Designing a minibinder against a sulfur carrier protein

The binder covers a patch of a sulfur carrier protein where small hydrophobic side chains lie on neighbouring strands, bordered by glutamates, arginines and a glycine-rich tail. In the starting design, one binder strand pairs with the target's last strand, and the binder's second helix lies across the patch.

Target sequence: MIQLIVNGEPQFVPSPDSGTDSGTTNDARLNIRQLLEHMGLQGKRIAVERNGEIVPRSQFDQPMLANGDKLEIVVAVGGG

Starting binder, 79 residues: NPSFLLADGYLSIWLLLRAEAIYKDGSRRIIEVEMQAPPNRKMTRARAKRFLERIVFDDKNYYGDVKEVRILRMREIPQ

In silico complex, binder last:
Amino acid sequence: MIQLIVNGEPQFVPSPDSGTDSGTTNDARLNIRQLLEHMGLQGKRIAVERNGEIVPRSQFDQPMLANGDKLEIVVAVGGG
Amino acid sequence: NPSFLLADGYLSIWLLLRAEAIYKDGSRRIIEVEMQAPPNRKMTRARAKRFLERIVFDDKNYYGDVKEVRILRMREIPQ
């Protein structure tokens, strides 16, 4: 369970694959893709800013999210 | 547990962006994009440019090889 600030709102999010060898914390962290799946935003055209820095989609699978991280999420629809 | 879910209104602001996509080959194209954004912070043109560029850069199959996006107009639209 970690706390994030998402679009200005506190959110408490479990680590989705929290299984570890020996049953202890393995320092695996939630990544942005897992967060987006938790929010029901998988498959949308999304931009994420973490702690003031835009995060490319290629980095969404990095286990980078920590307690207190501030995320801004926007979704694009339409266009061409 | 409701504390794990964002409220439905967290992306409640709808913006229409008119932008110029500048391609790596030098060509240019006008694009119009609707963007859902949170109400918690003002969407300035600078923020909109950063977000739209990221979306465009990440989806080359849809947008092509874009070098830069320039925001020409931004307005809030009703849902």

All structures here, and all gains or losses in binding, are computed rather than measured. Each design is made from the best so far, called the parent, and is compared with it.

Design 1. In the model, L6I appears to be neutral for binding. Leu6, in the binder's first helix, rests against target Gln11 and Met39, whereas isoleucine makes no lasting contact. That packing probably contributes little, and the starting design remains the parent.

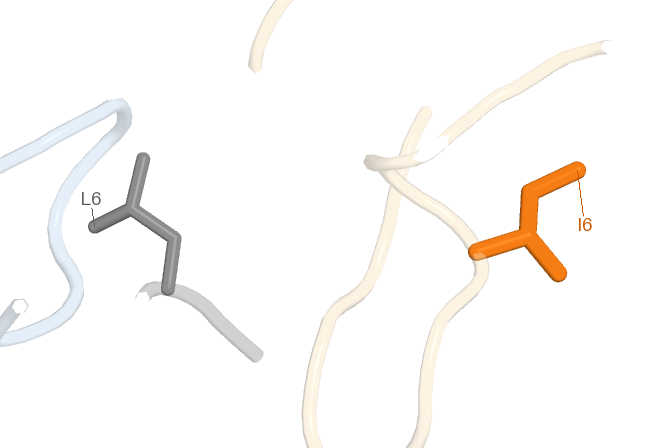
L6I with the old binder laid onto the new pose, the old side chain gray and the new one orange; target residues, blue in the close-ups, are too distant to draw here. These views use one predicted model apiece and draw its polar contacts as dashes; the text counts only contacts that most of the models share.

Design 2. A37G with N40H seems to enhance predicted affinity. In this binder loop, position 37 trades a light touch on target Val74 for others on Asn7 and Ile73. His40 stays against target Asn7 and Gly8 but now hydrogen-bonds to Glu72 through its backbone, and the backbone of binder Pro38 bonds to target Asn7. The loop may fit better, though neither substitution can be credited alone. Both are carried forward.

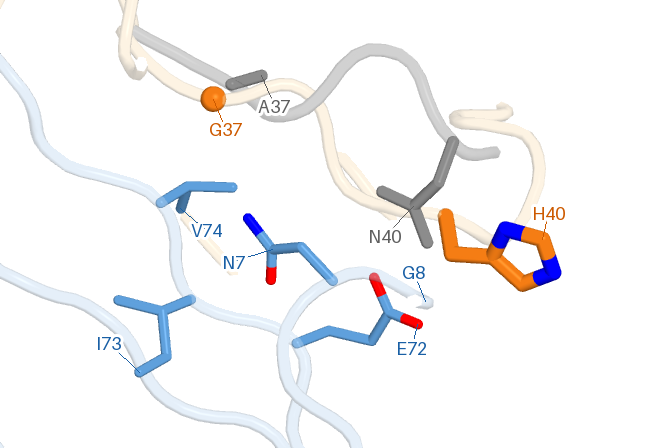
A37G and N40H beside target Asn7, Gly8, Glu72, Ile73 and Val74.

Design 3. H40S appears to improve modelled binding to the target. Serine keeps the backbone hydrogen bond to target Glu72 and adds one from its side chain, while binder Arg47 recovers a salt bridge to Glu72 lost in the previous design. A small hydroxyl plausibly suits this carboxylate better than a bulky ring. This design becomes the parent.

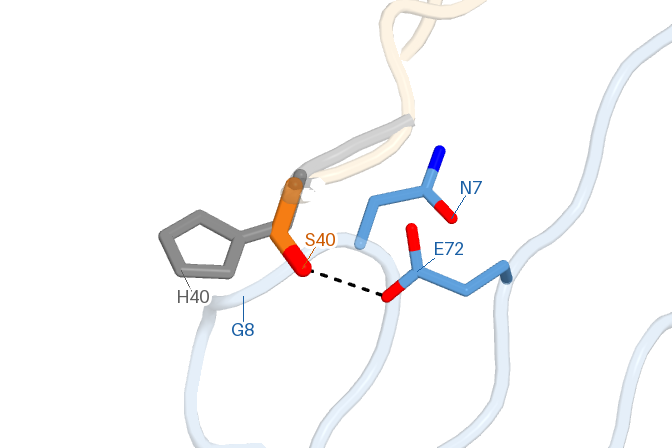
H40S beside target Asn7, Gly8 and Glu72.

Design 4. If the binder takes on L6P, R29K and D58M, its engagement with the target is expected to be impaired. Asp58, in the second helix, hydrogen-bonds with target Arg57, while methionine merely lies against target Pro56. Binder positions 6 and 29 make little contact before or after, although proline may strain the first helix. Either the lost bonds or the strain could be responsible.

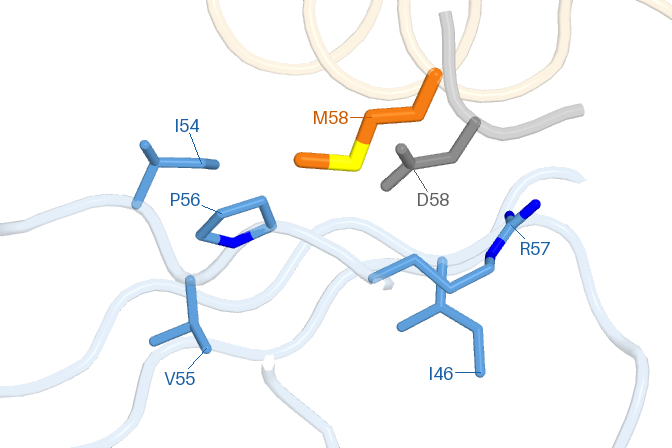
D58M beside target Ile54, Val55, Pro56 and Arg57.

Design 5. By the calculation, G37V appears to compromise binding. Glycine only grazes target Asn7 and Ile73. Valine settles against target Val74, but binder Trp14 shifts from Val74 to Val77, and binder Leu11 leaves target Leu41. The branched side chain seems to gain its contact by displacing others.

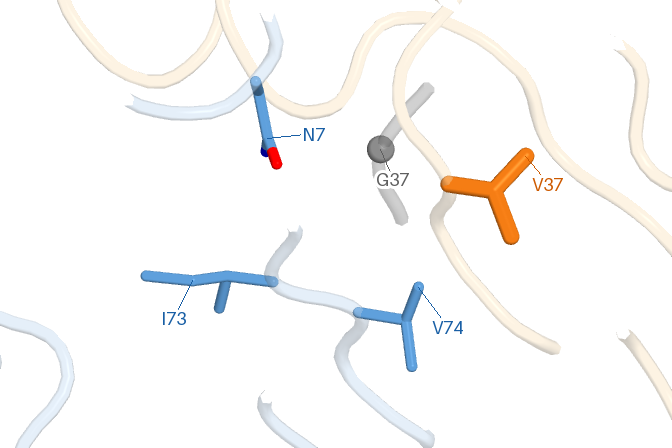
G37V beside target Asn7, Ile73 and Val74.

Design 6. Y10T seems to diminish predicted affinity. In the parent, the loop residue Tyr10 only brushes target Gln11. Threonine has no steady partner, and binder Ile13 leaves target Val77. Such small changes do not fully explain the result.

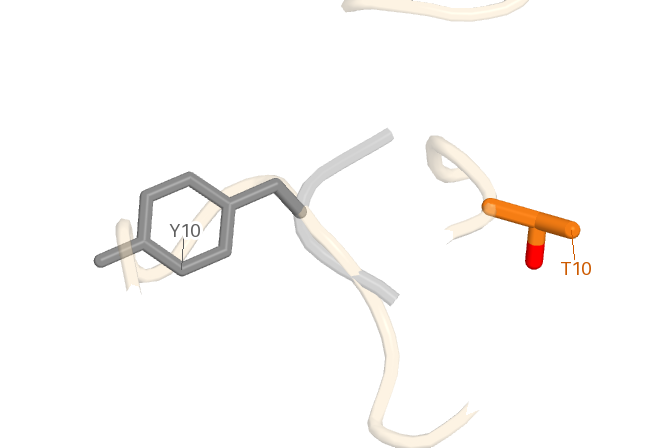
Y10T with the old binder laid onto the new pose and no target residue near enough to draw.

Design 7. Together, L5F, E34R and M35D appear to impair modelled binding severely. On the binder's pairing strand, Met35 covers target Val74 and Ala76, whereas aspartate hardly reaches the surface. Arg34 keeps the backbone bond to target Val77, and binder position 5 moves from target Gln11, Val13 and His38 to Met39. A charge facing the hydrophobic patch is a likely cause, but it is not tested alone.

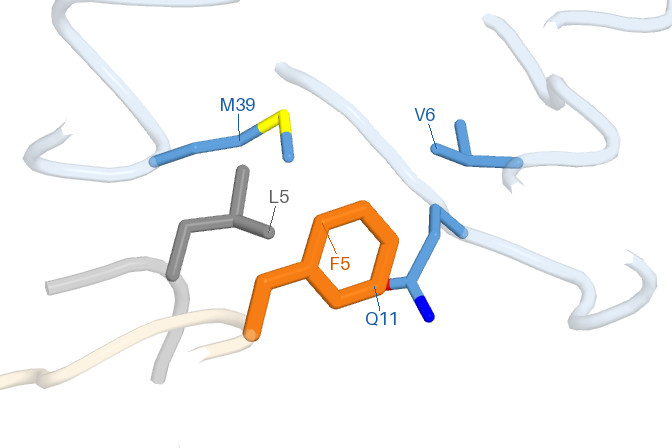
L5F with the old binder laid onto the new pose, beside target Val6, Gln11 and Met39.

Design 8. With L6S, E32A and F51Y, the binder's engagement is predicted to be preserved. In the second helix, Tyr51 covers target Ala47, Glu49, Ile54 and Val74 as phenylalanine does, and adds a hydrogen bond to Glu49. Binder Ala32 gains a backbone bond to target Gly79, and Ser6 stays marginal. Loss of the salt bridge from binder Arg47 to target Glu72 may offset the gains. The parent is unchanged.

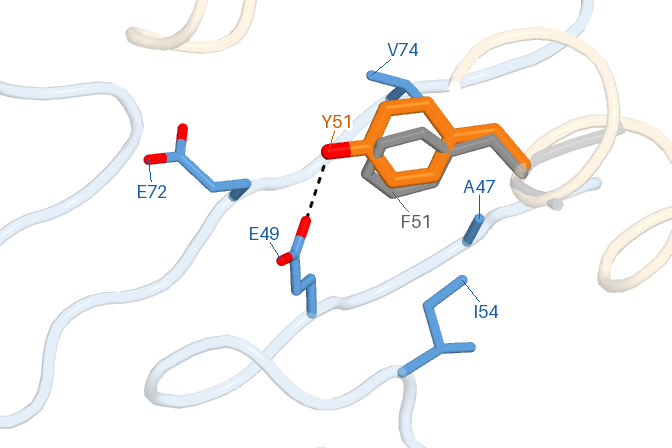
F51Y beside target Ala47, Glu49, Ile54, Glu72 and Val74.

Design 9. In the model, L11P with P39V appears to compromise binding badly. Both binder loop positions lose packing: Pro11 no longer reaches target Leu41, and Val39 only skims target Glu72 and Val74, against which proline sits closely. Adding one proline and removing another may also reshape the loops.

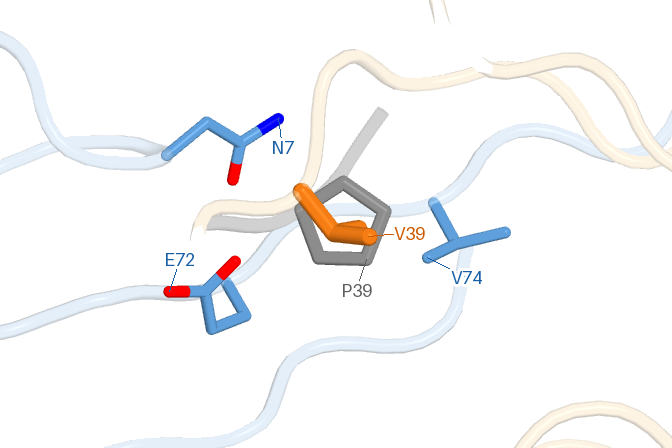
P39V beside target Asn7, Glu72 and Val74.

Design 10. Q36I, F51R and Y63E seem to diminish predicted affinity sharply. Binder Ile36 retains the backbone pairing with target Val75. Arg51 replaces an aromatic ring with a charged group over target Ala47, Ile54 and Val74, forming a salt bridge to Glu49. Glu63 loses the tyrosine's packing and hydrogen bond with target Arg45. Losing either ring could outweigh the new salt bridge.

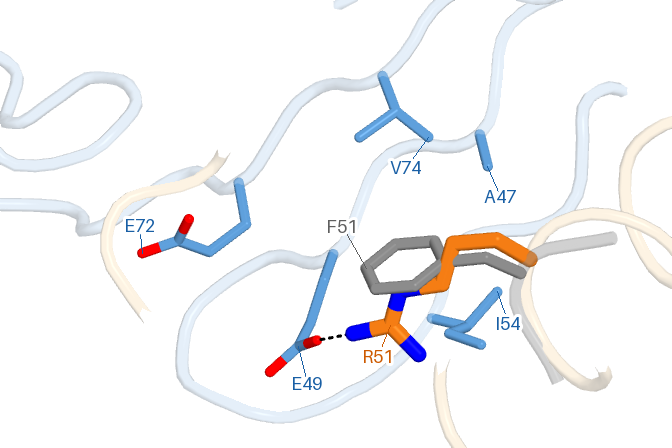
F51R beside target Ala47, Glu49, Ile54, Glu72 and Val74.

Design 11. G9N with G37V appears to impair computed binding to the target. Binder position 9, previously out of contact, just reaches target Glu9. Val37 again takes the place of binder Trp14 on target Val74. Design 5 suggests that valine is enough to explain the loss.

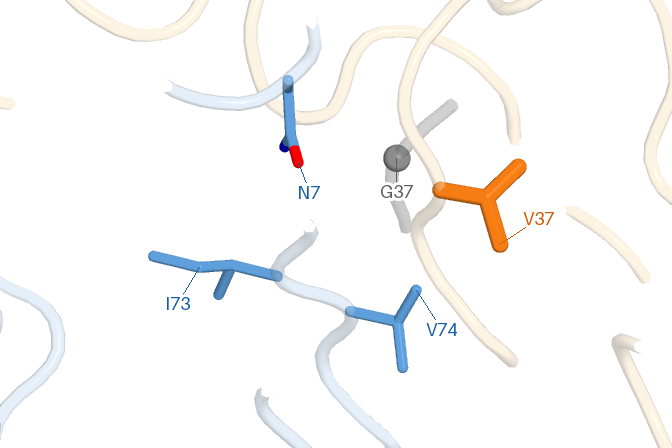
G37V beside target Asn7, Ile73 and Val74.

Design 12. If the binder takes on D8N, its engagement is expected to be preserved. Neither side chain at this first-helix position holds a target contact, so the charge presumably matters little. Design 3 is still the parent.

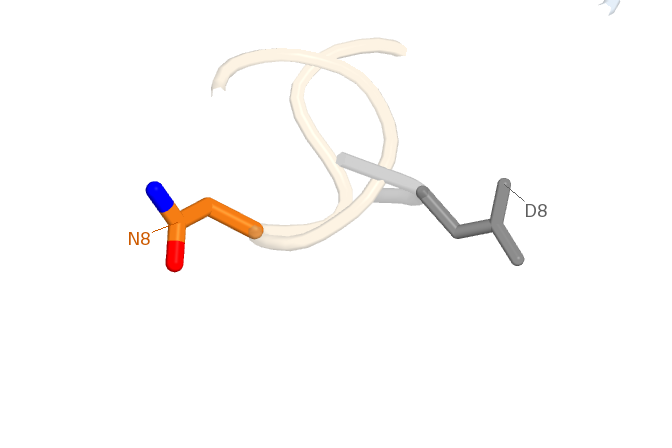
D8N with the old binder laid onto the new pose and no target residue near enough to draw.

Design 13. By the calculation, V33Y, P38L and F51K appear to compromise binding heavily. Binder Tyr33 extends beyond target Ala76 to Arg45 and the tail, but Leu38 loses the backbone bond to target Asn7. Lys51 forms salt bridges with target Glu49 and Glu72 while letting go of Ile54. As in design 10, charge pairing may be a poor exchange for the ring, though the other substitutions could share the blame.

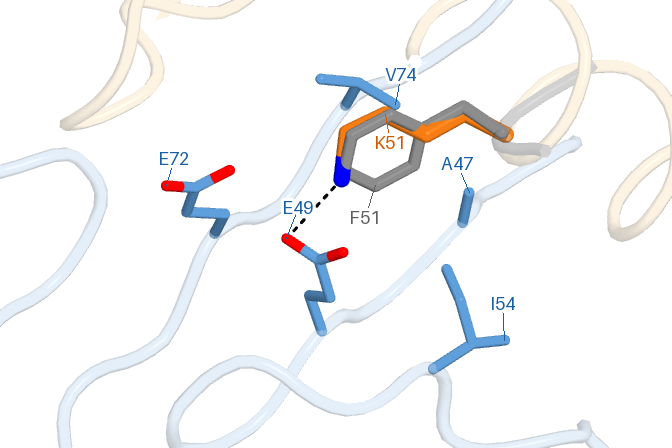
F51K beside target Ala47, Glu49, Ile54, Glu72 and Val74.

Design 14. V33D with D59T seems to leave predicted affinity intact. On the pairing strand, Asp33 stays against target Ala76 and gains a salt bridge to Arg45. In a binder loop, Thr59 gives up the aspartate's salt bridge to target Arg57. The two effects may cancel, and neither substitution is kept.

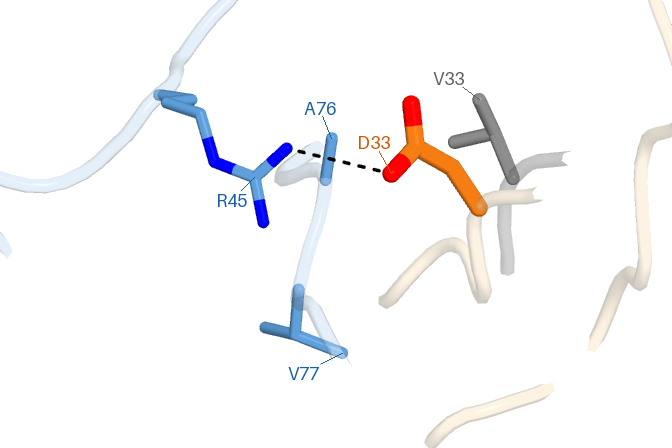
V33D beside target Arg45, Ala76 and Val77.

Design 15. P39M appears to impair modelled binding greatly. Methionine keeps the proline's contact with target Val74 but loses Glu72, while binder Trp14 and Met35 slip off target Val74 and Ala76, respectively. So large an effect from one substitution suggests that the rigid proline holds this loop, and the packing around it, in place.

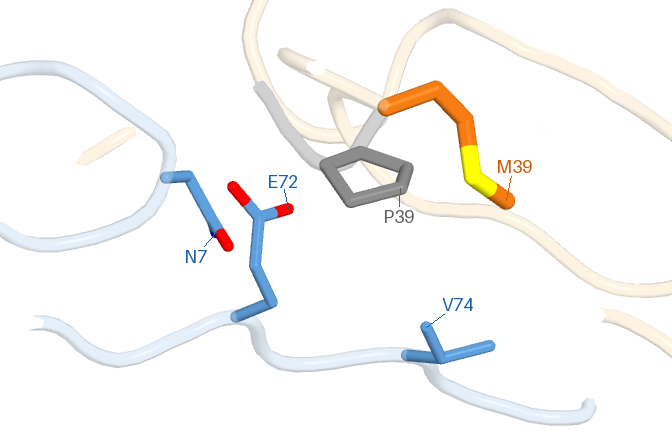
P39M beside target Asn7, Glu72 and Val74.

Design 16. With E32V, F51L and I55F, the binder's engagement is predicted to be strongly impaired. In the second helix, the smaller Leu51 loses target Ala47 and Ile54, while the larger Phe55 spreads onto target Val74 and Val75. Binder Val33 and Met35 leave target Ala76, perhaps crowded out. Position 32 only skims the target's tail either way. Shape seems to matter here as well as hydrophobicity.

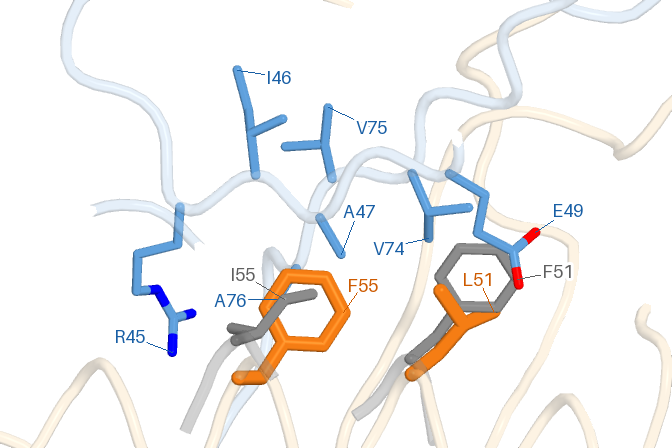
F51L and I55F beside target Arg45, Ala47, Glu49, Val74 and Ala76.

Design 17. In the model, D8N, W14F and Y62R appear to boost binding. Phe14, on the binder's first strand, keeps contact with target Val74 using a smaller ring. Asn8 grazes target Gln11, and binder Phe4 and Leu5 gain packing on target Gln11 and Leu41. Arg62 loses the tyrosine's hydrogen bond to target Gly79 and brings a like charge near target Arg45, so its contacts do not explain the gain. D8N alone is neutral, and the other two are not tested separately. All three are kept.

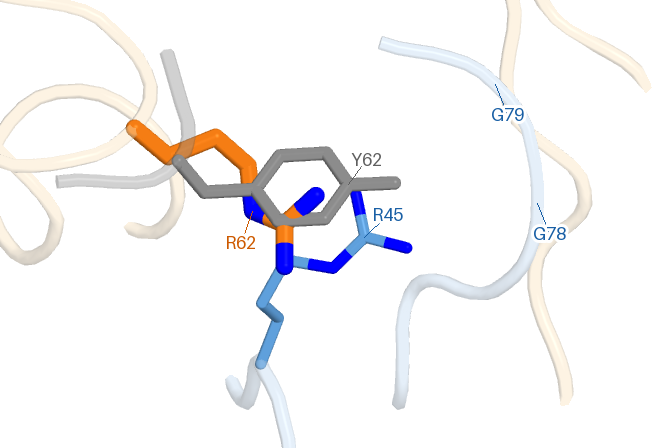
Y62R beside target Arg45, Gly78 and Gly79.

Design 17 is the best overall, carrying D8N, W14F, A37G, N40S and Y62R relative to the start. It is predicted to bind far better than the starting design, and its interface is modelled with confidence.

Final binder: NPSFLLANGYLSIFLLLRAEAIYKDGSRRIIEVEMQGPPSRKMTRARAKRFLERIVFDDKNRYGDVKEVRILRMREIPQ

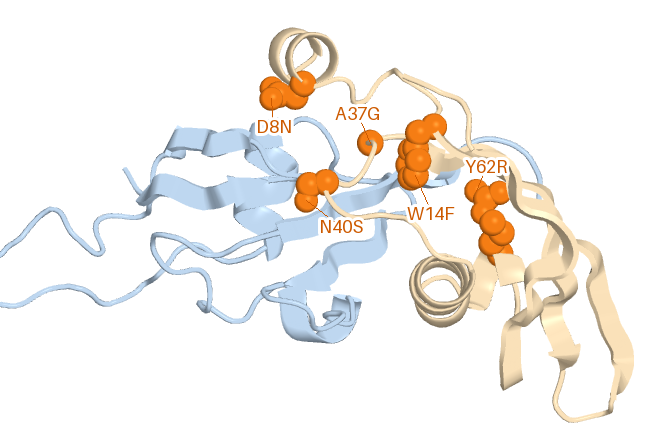
The final complex, with the target pale blue, the binder pale orange and the side chains that differ from the start as orange spheres.

The predictions favor a binder that pairs its backbone at positions 32, 34 and 36 with the target's last strand and tail, and covers the adjoining patch with hydrophobic side chains. In the best design, these are Phe14, Met35 and Ile55 around target Val74 and Ala76, and Phe51 over target Ala47, Ile54 and Val74, where tyrosine also seems acceptable. Binder Tyr10 lies against target Met39, Leu41, Ile73 and Val75, and is preferred to threonine.

Beside target Asn7 and Glu72, the predictions favor a binder loop with glycine at 37, proline at 39 and a small hydrogen-bonding serine at 40. Polar residues line the rim: binder Arg41, Arg47 and Arg50 pair with target Glu49, Asp58 bonds to target Arg57, and Tyr63 to target Arg45.

The clearest substitutions to avoid are G37V, Y10T and P39M, each predicted to weaken binding alone. Charged or smaller residues at 51, aspartate at 35, extra bulk at 55, methionine at 58 and new prolines also look unfavorable, though they are seen only alongside other substitutions.